# Side-chain choices in an antibody Fv against a ribosomal subunit interface protein

Target, a ribosomal subunit interface protein from Flavobacteriales: MNISINAIHFRASSRLISFVKHRVASLKKYNSHMDSVKIFLRLENNHLKKNKISEIHVRLPGKNLIVRKRSETFEKSTSLAKSVLVKILAKSKQKLKSLKKD

Starting antibody Fv: VH: QVQLVESGGGLVKPGGSLRLSCAASGFTFSSYSMTWIRQAPGQGLEWVSYISYDGSTIYYADSVKGRFTISRDNAKNSLFLQMNSLRVEDTAVYYCARIISPFIFDVWGQGTTVTVSS VL: DIQMTQSPSSLSASVGDRVTITCRASQSILDLLNWYQQKPGKAPKLLIYAADFLQSGVPSRFSGSGSGTDFTLTISSLQPEDFATYYCQQYYGRGRATFGQGTRLEIK

The predicted pose of the binder on its target:
């Protein structure tokens, strides 16, 4: 699974990059067919406290999932976006488990 | 289905005004930033303007600053472009598009034609 | 502004051919590049974003590659419906999108 992190118009610290990479890497346990994940980290120029955007794109066979979250930090935004993706992917995994029992 | 439909194009003399509309359906309009892109006859694509999902951030291309105003009405799922002081070089097909990343334009309308001539 | 240069400006190819179109940025844009298809009289359609992510509903014969300044769109086996003009577009430039001038693909 390829993970790409794009910090748009700012320099992301190695700590931030490592955090985002580790948070997103765990998504693969919810779908073995996930081949690529791209994360876009950007700031909105609107003077709000919550201006740190993390947008996560997940490539699956035949479709892409896209989740975008905003908060006061990139770490929180990434965690919120991951939580949504986990719910979507876990629903698919649970359906597969039910089919296998029968 | 996700759909964008532009309207309001037409023929106008230089110095005139037009207001373009873009009606959105099939998605939560208020969750997406929007853009206008234009294409002059026989030419490539030119970005015109951007508006964030809540209307708080707006950008214009230098060629239209001070003459064009982008706006949105999230209650009516509508995007607008007010075009004033029109010039011959503003002649183009105008597209509205949905943004799923800072400038990934994943859904486009069919376009509306603006012709500026004497 | 970041300038995007496409090559070739036009080409002719036969059904079944492998076609390659290139896009060069005037400076590094990471992988922040999209590809669009436009048929005559129609709106552009997103094919590929972030250099190599295929948009939902786009046939698998389309693929993208590249990073930095040099990017490629490939059609592995050209079909009659692929007759169109193709545009690359960057988003590394702050608050501005820039398109390439387009590549017109004609079928022999």

All structures and outcomes here were computed, and none was tested by experiment.

## CDR-L2 and the central strands

Round 1 introduced L:Phe53Gln into the starting design, the first reference (H: and L: mark the antibody's heavy and light chains, each numbered sequentially; unprefixed residues are the target's). This CDR-L2 phenylalanine lay against Ser36, Val37, Lys38, His57 and Arg59. Predicted binding was greatly reduced, and the variant could not be placed reliably on the target. Lysine and arginine have long hydrocarbon stems, which a flat, nonpolar ring probably covered better than a flexible amide could.

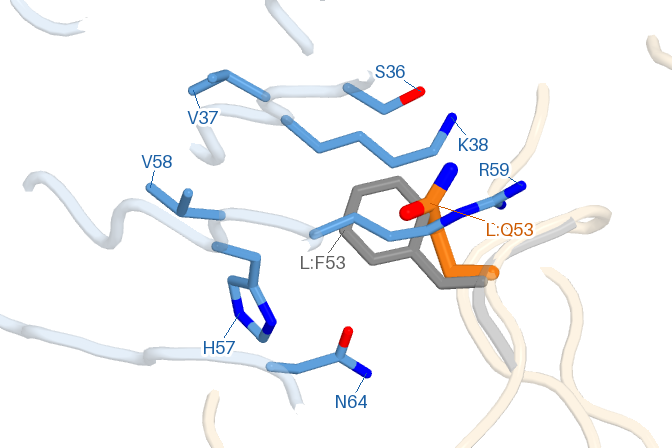
L:Phe53Gln laid onto the earlier pose near Ser36, Lys38, His57 and Arg59, with the old side chain gray, the new one orange and target residues blue. Each close-up shows one of several predicted models, with close polar atoms joined by dashes; the discussion ignores those that don't recur across predictions.

Round 2 combined L:Phe53Asp/L:Arg94His, replacing the same ring and a CDR-L3 arginine that rested against His9. Computed binding went down sharply, again without a dependable model of the complex. Aspartate might seem a natural partner for Lys38 and Arg59, but it offers little nonpolar surface. Losing the ring may have been enough, although the histidine could also have contributed.

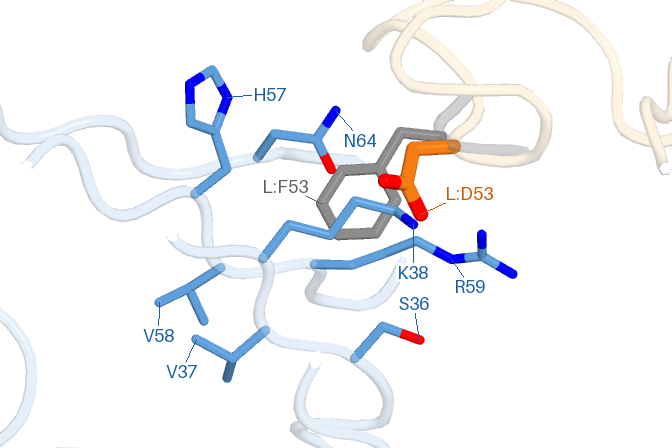
L:Phe53Asp laid onto the earlier pose beside Lys38, His57 and Arg59.

Round 3 tested H:Ile100Leu/L:Asp31Glu. The CDR-H3 isoleucine touched Ile66, while the CDR-L1 aspartate hydrogen-bonded to Asn6 and formed a salt bridge with Lys38. The variant was predicted to bind more tightly and became the reference. H:Leu100 still met Ile66. L:Glu31 kept both polar interactions, added a hydrogen bond to Ser4 and lay along Lys38. Elsewhere, H:Tyr53 lost its packing against Arg70, H:Pro102 against Ile8, and L:Leu32 against Asn6. Glutamate's longer reach plausibly helped, but the two mutations shared the credit.

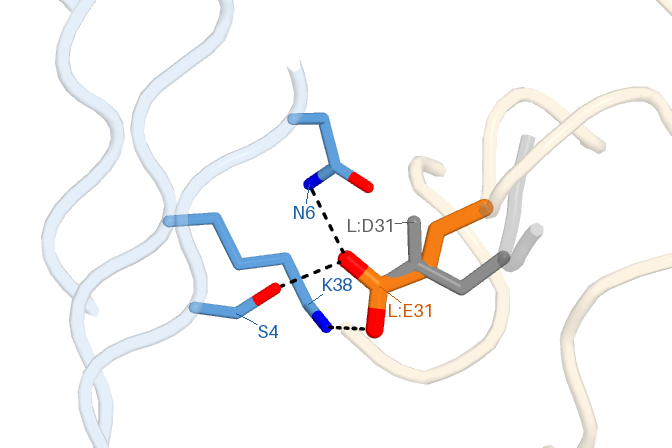
L:Asp31Glu with Ser4, Asn6 and Lys38.

In round 4, H:Ser101His/L:Phe53Glu replaced a CDR-H3 serine that hydrogen-bonded to Glu55, along with the ring that now spanned Ser36, Lys38, His57, Val58 and Arg59. The predicted effect was strongly negative, and no trustworthy binding arrangement emerged. A longer acid apparently could not stand in for the ring either, though histidine may also have crowded the serine's site.

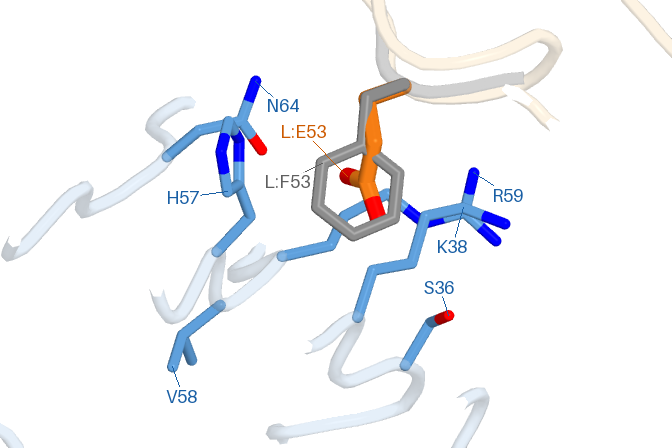
L:Phe53Glu laid onto the earlier pose among Ser36, Lys38, His57, Val58 and Arg59.

## The light-chain loops and adjoining framework

Round 5 brought in L:Leu32Phe/L:Tyr92Leu. The CDR-L1 leucine contacted Ile8 and Phe40; the CDR-L3 tyrosine lay against Ile8 and His9 and hydrogen-bonded to His9 through both backbone and side chain. This pair was far inferior by the score, and the antibody's position became uncertain. Phenylalanine may have been too bulky beside Phe40, while leucine lacked the tyrosine's ring and hydroxyl. Either could have been responsible.

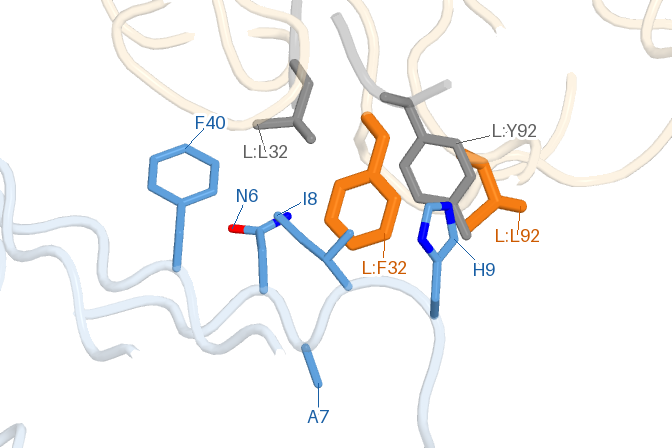
L:Leu32Phe/L:Tyr92Leu near Ile8, His9 and Phe40.

Round 6 made the single mutation L:Leu54Asp in CDR-L2, where leucine hydrogen-bonded to Asn64 through its backbone. Predicted binding improved, and this variant became the reference. Aspartate preserved that bond and added a salt bridge with Arg59. The likely benefit was a complementary charge beside a basic patch, obtained while the neighboring L:Phe53 stayed in place.

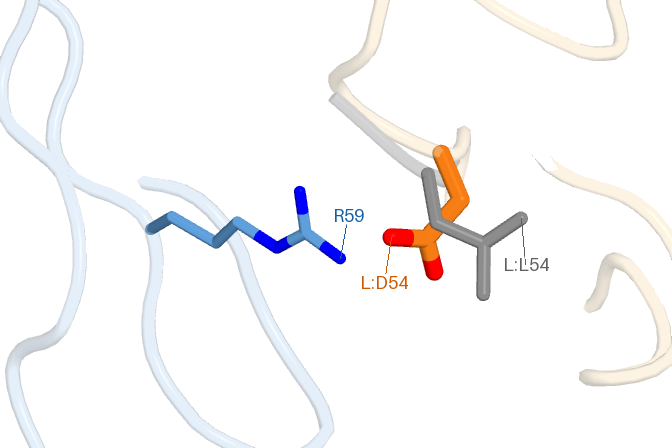
L:Leu54Asp with Arg59.

Round 7 paired L:Ala50Ser/L:Gly93Asn. The CDR-L2 alanine sat against Lys38, and the CDR-L3 glycine only grazed His9. The variant was predicted to bind much more weakly. Both replacements kept essentially the same contacts, and H:Ser101 even gained a hydrogen bond to Arg42, so the contacts did not explain the result. A buried hydroxyl or the loss of glycine's backbone freedom might have been costly.

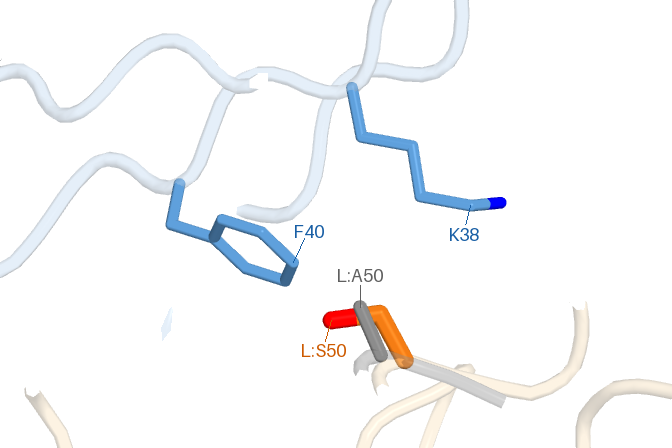
L:Ala50Ser with Lys38 and Phe40.

In round 8, L:Arg94Asp alone replaced the arginine resting on His9. Computed binding fell steeply. Aspartate made only marginal contact with His9, and the antibody shifted. L:Glu31 lost its hydrogen bond to Asn6, L:Tyr49 its bond to Asn64, and L:Tyr92 its packing against His9. The long arginine probably helped hold this edge of the interface in register, which a short acid could not do.

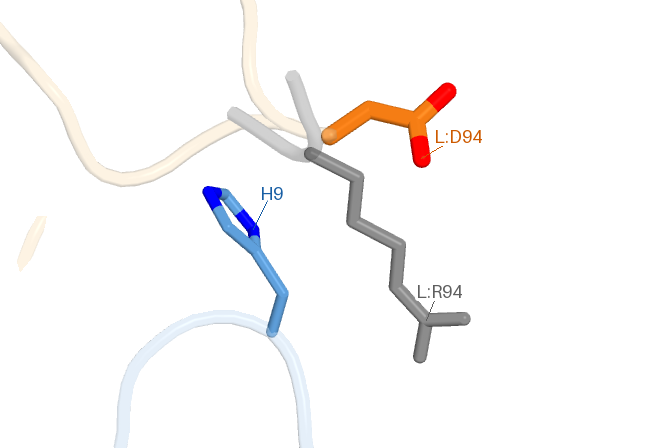
L:Arg94Asp near His9, with the old binder laid onto the new pose.

Round 9 tried L:Tyr49Glu/L:Arg94Glu. Besides the arginine at His9, this replaced a framework tyrosine that lay against His57 and hydrogen-bonded to Asn64. Predicted binding was much reduced. The antibody adopted a different pose, with L:Glu49 paired with Arg68 and L:Glu94 with Lys63. On a target so rich in basic residues, acids can find alternative partners, and these salt bridges apparently did not repay the loss of the original fit.

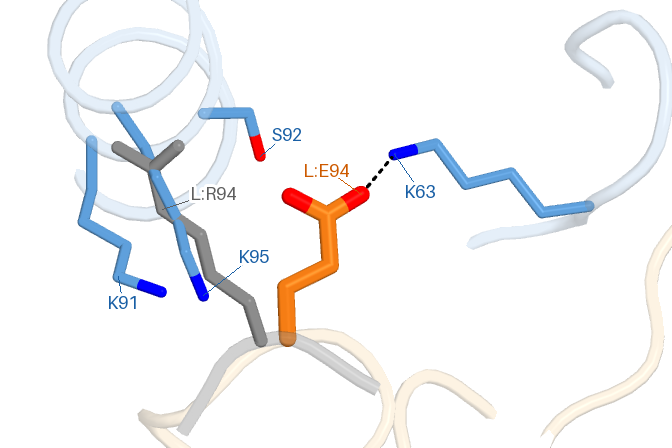
L:Arg94Glu near Lys63, Lys91, Ser92 and Lys95, with the old binder laid onto the new pose.

Round 10 examined L:Phe53His, changing the ring that covered Ser36, Lys38, His57 and Arg59. The predicted effect was heavily negative, leaving the docking unresolved. Histidine is flat and aromatic, but smaller and more polar than phenylalanine. This suggested that the site needed the size or nonpolar character of the ring as well as its flatness.

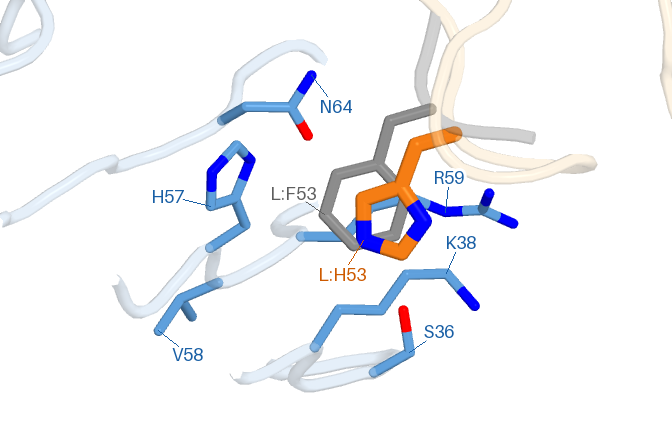
L:Phe53His with Ser36, Lys38, His57 and Arg59.

Round 11 combined L:Leu32Ala/L:Tyr91Arg. The leucine touched Ile8 and Phe40, whereas the CDR-L3 tyrosine had no consistent target contact. The variant was superior by the score and became the reference. L:Ala32 only brushed Phe40, but L:Arg91 formed a salt bridge with Glu55, despite approaching the like-charged Arg42. L:Glu31 also gained a backbone hydrogen bond to Asn6. Alanine may have made room for arginine to reach the acid, although neither mutation was tested separately.

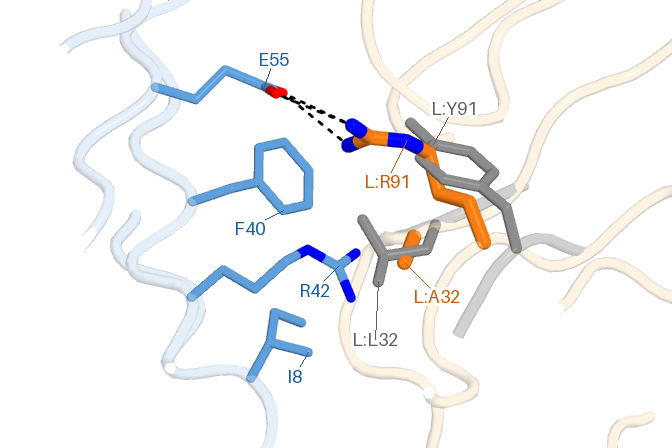
L:Leu32Ala/L:Tyr91Arg with Ile8, Phe40, Arg42 and Glu55.

## CDR-H3 and the neighboring light-chain contacts

Round 12 introduced H:Ser101Trp/L:Asp54Tyr. The serine hydrogen-bonded to Glu55; the aspartate retained its backbone bond to Asn64, though its salt bridge with Arg59 was not evident in this reference. Computed binding went down substantially. Tryptophan lay against Glu55, Arg68 and Lys101 without the serine's hydrogen bond. Tyrosine kept the bond to Asn64, and L:Asp52 gained a salt bridge with Arg59. Added bulk seemingly did not compensate for a lost hydrogen bond and a lost negative charge, whose effects could not be separated.

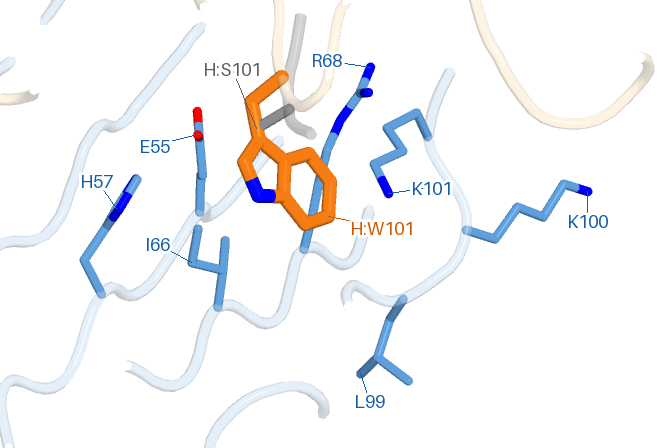
H:Ser101Trp with Glu55, Arg68 and Lys101.

In round 13, H:Leu100Lys changed the side chain that met Ile66. This variant was predicted to bind more weakly. Lysine still touched Ile66, so the contact itself survived. A branched hydrocarbon probably suited that nonpolar partner better than a flexible chain bringing positive charge toward an already basic surface.

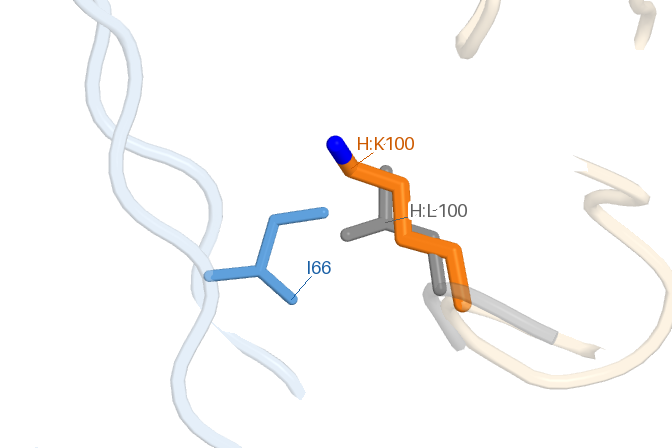
H:Leu100Lys with Ile66.

Round 14 tested L:Tyr92Trp, where tyrosine lay against Ile8 and His9 and made a backbone hydrogen bond to His9. Predicted binding was reduced. Tryptophan preserved all these interactions, and L:Arg91 was no longer close to Arg42, which should if anything have relieved repulsion. The contacts therefore offered no clear explanation; the larger ring may simply have fitted less well.

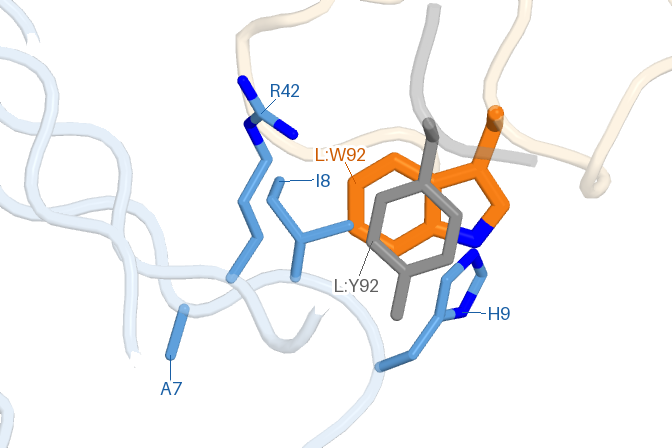
L:Tyr92Trp with Ala7, Ile8, His9 and Arg42.

Round 15 paired H:Ile104Arg/L:Phe53Tyr. The CDR-H3 isoleucine made only a glancing contact with His57, while phenylalanine covered Ser36, Lys38, His57, Val58 and Arg59. The result was far inferior by the score. Tyrosine kept most of that packing and hydrogen-bonded to the side chain and backbone of Ser36, while arginine just reached Ile66. However, H:Leu100 lost Ile66 and L:Arg91 lost its salt bridge with Glu55. The new arginine may have disturbed these neighbors, so tyrosine could not be judged on its own.

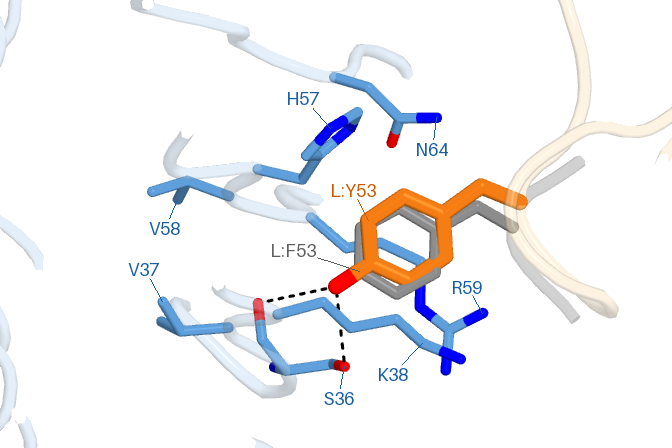
L:Phe53Tyr with Ser36, Lys38, His57 and Arg59.

Round 16 made L:Glu31Asp/L:Ala32Phe. The glutamate hydrogen-bonded to Ser4 and Asn6, lay along Asn6 and Lys38, and formed a salt bridge with Lys38; the alanine skimmed Phe40. Computed binding dropped sharply, and the complex could not be modelled with confidence. Aspartate had been compatible with docking in the starting design, so crowding by phenylalanine was the likelier cause, consistent with round 5. Neither round isolated it, however.

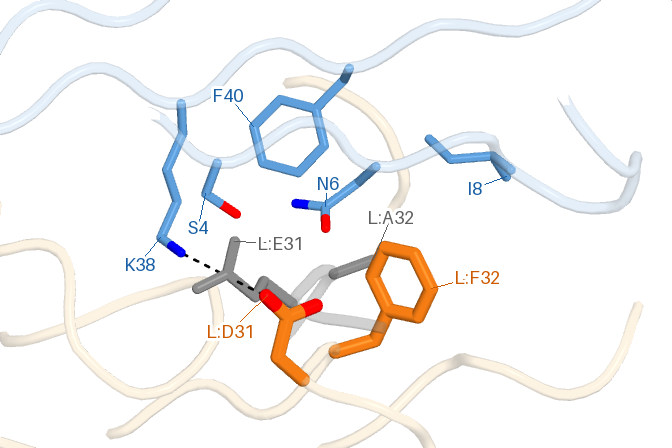
L:Glu31Asp/L:Ala32Phe with Ser4, Asn6, Ile8, Lys38 and Phe40.

## The interface as a whole

The best design was the reference from round 11, carrying H:Ile100Leu/L:Asp31Glu/L:Leu32Ala/L:Leu54Asp/L:Tyr91Arg. It was predicted to bind far more tightly than the starting antibody, and its interface was modelled with confidence.

Its sequences were: VH: QVQLVESGGGLVKPGGSLRLSCAASGFTFSSYSMTWIRQAPGQGLEWVSYISYDGSTIYYADSVKGRFTISRDNAKNSLFLQMNSLRVEDTAVYYCARILSPFIFDVWGQGTTVTVSS VL: DIQMTQSPSSLSASVGDRVTITCRASQSILEALNWYQQKPGKAPKLLIYAADFDQSGVPSRFSGSGSGTDFTLTISSLQPEDFATYYCQQRYGRGRATFGQGTRLEIK

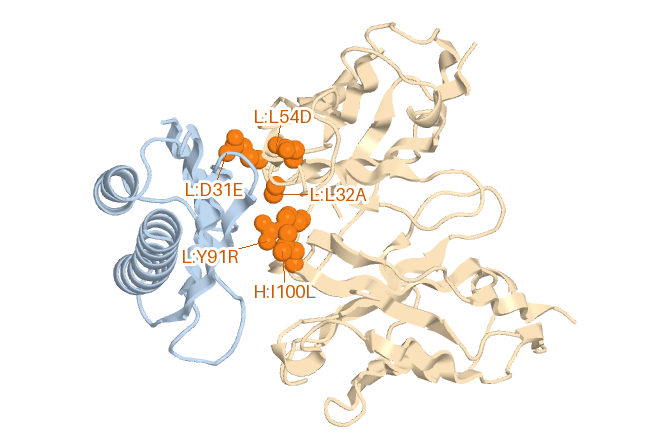
The whole final complex, with the target pale blue, the binder pale orange and side chains that differ from the start as orange spheres.

The predictions favored an interface carried mainly by the light chain across the target's strands. Phenylalanine at L:53 covered Ser36, Lys38, His57, Val58 and Arg59, and single mutations to glutamine or histidine were very costly. Acids were best placed around that ring: L:Glu31 reaching Ser4, Asn6 and Lys38, L:Asp52 pairing with Lys38, and L:Asp54 near Arg59. Framework L:Tyr49 added contacts with His57, Asn64 and Ile66.

At His9, the models preferred tyrosine at L:92 and arginine at L:94. Glu55 was served by a small hydrogen-bonding serine at H:101 and by arginine at L:91, accompanied by alanine at L:32. Ile66 suited a branched nonpolar residue at H:100.

The predictions argued against smaller polar residues at L:53, acids at L:94, lysine at H:100 and tryptophan at L:92. With less certainty, because the mutations came in pairs, they also disfavored bulk at L:32 and H:101, arginine at H:104, and replacing L:Tyr49, L:Ala50 or L:Gly93. On this basic target, they favored added charge where it met a nearby partner and left the main aromatic packing intact.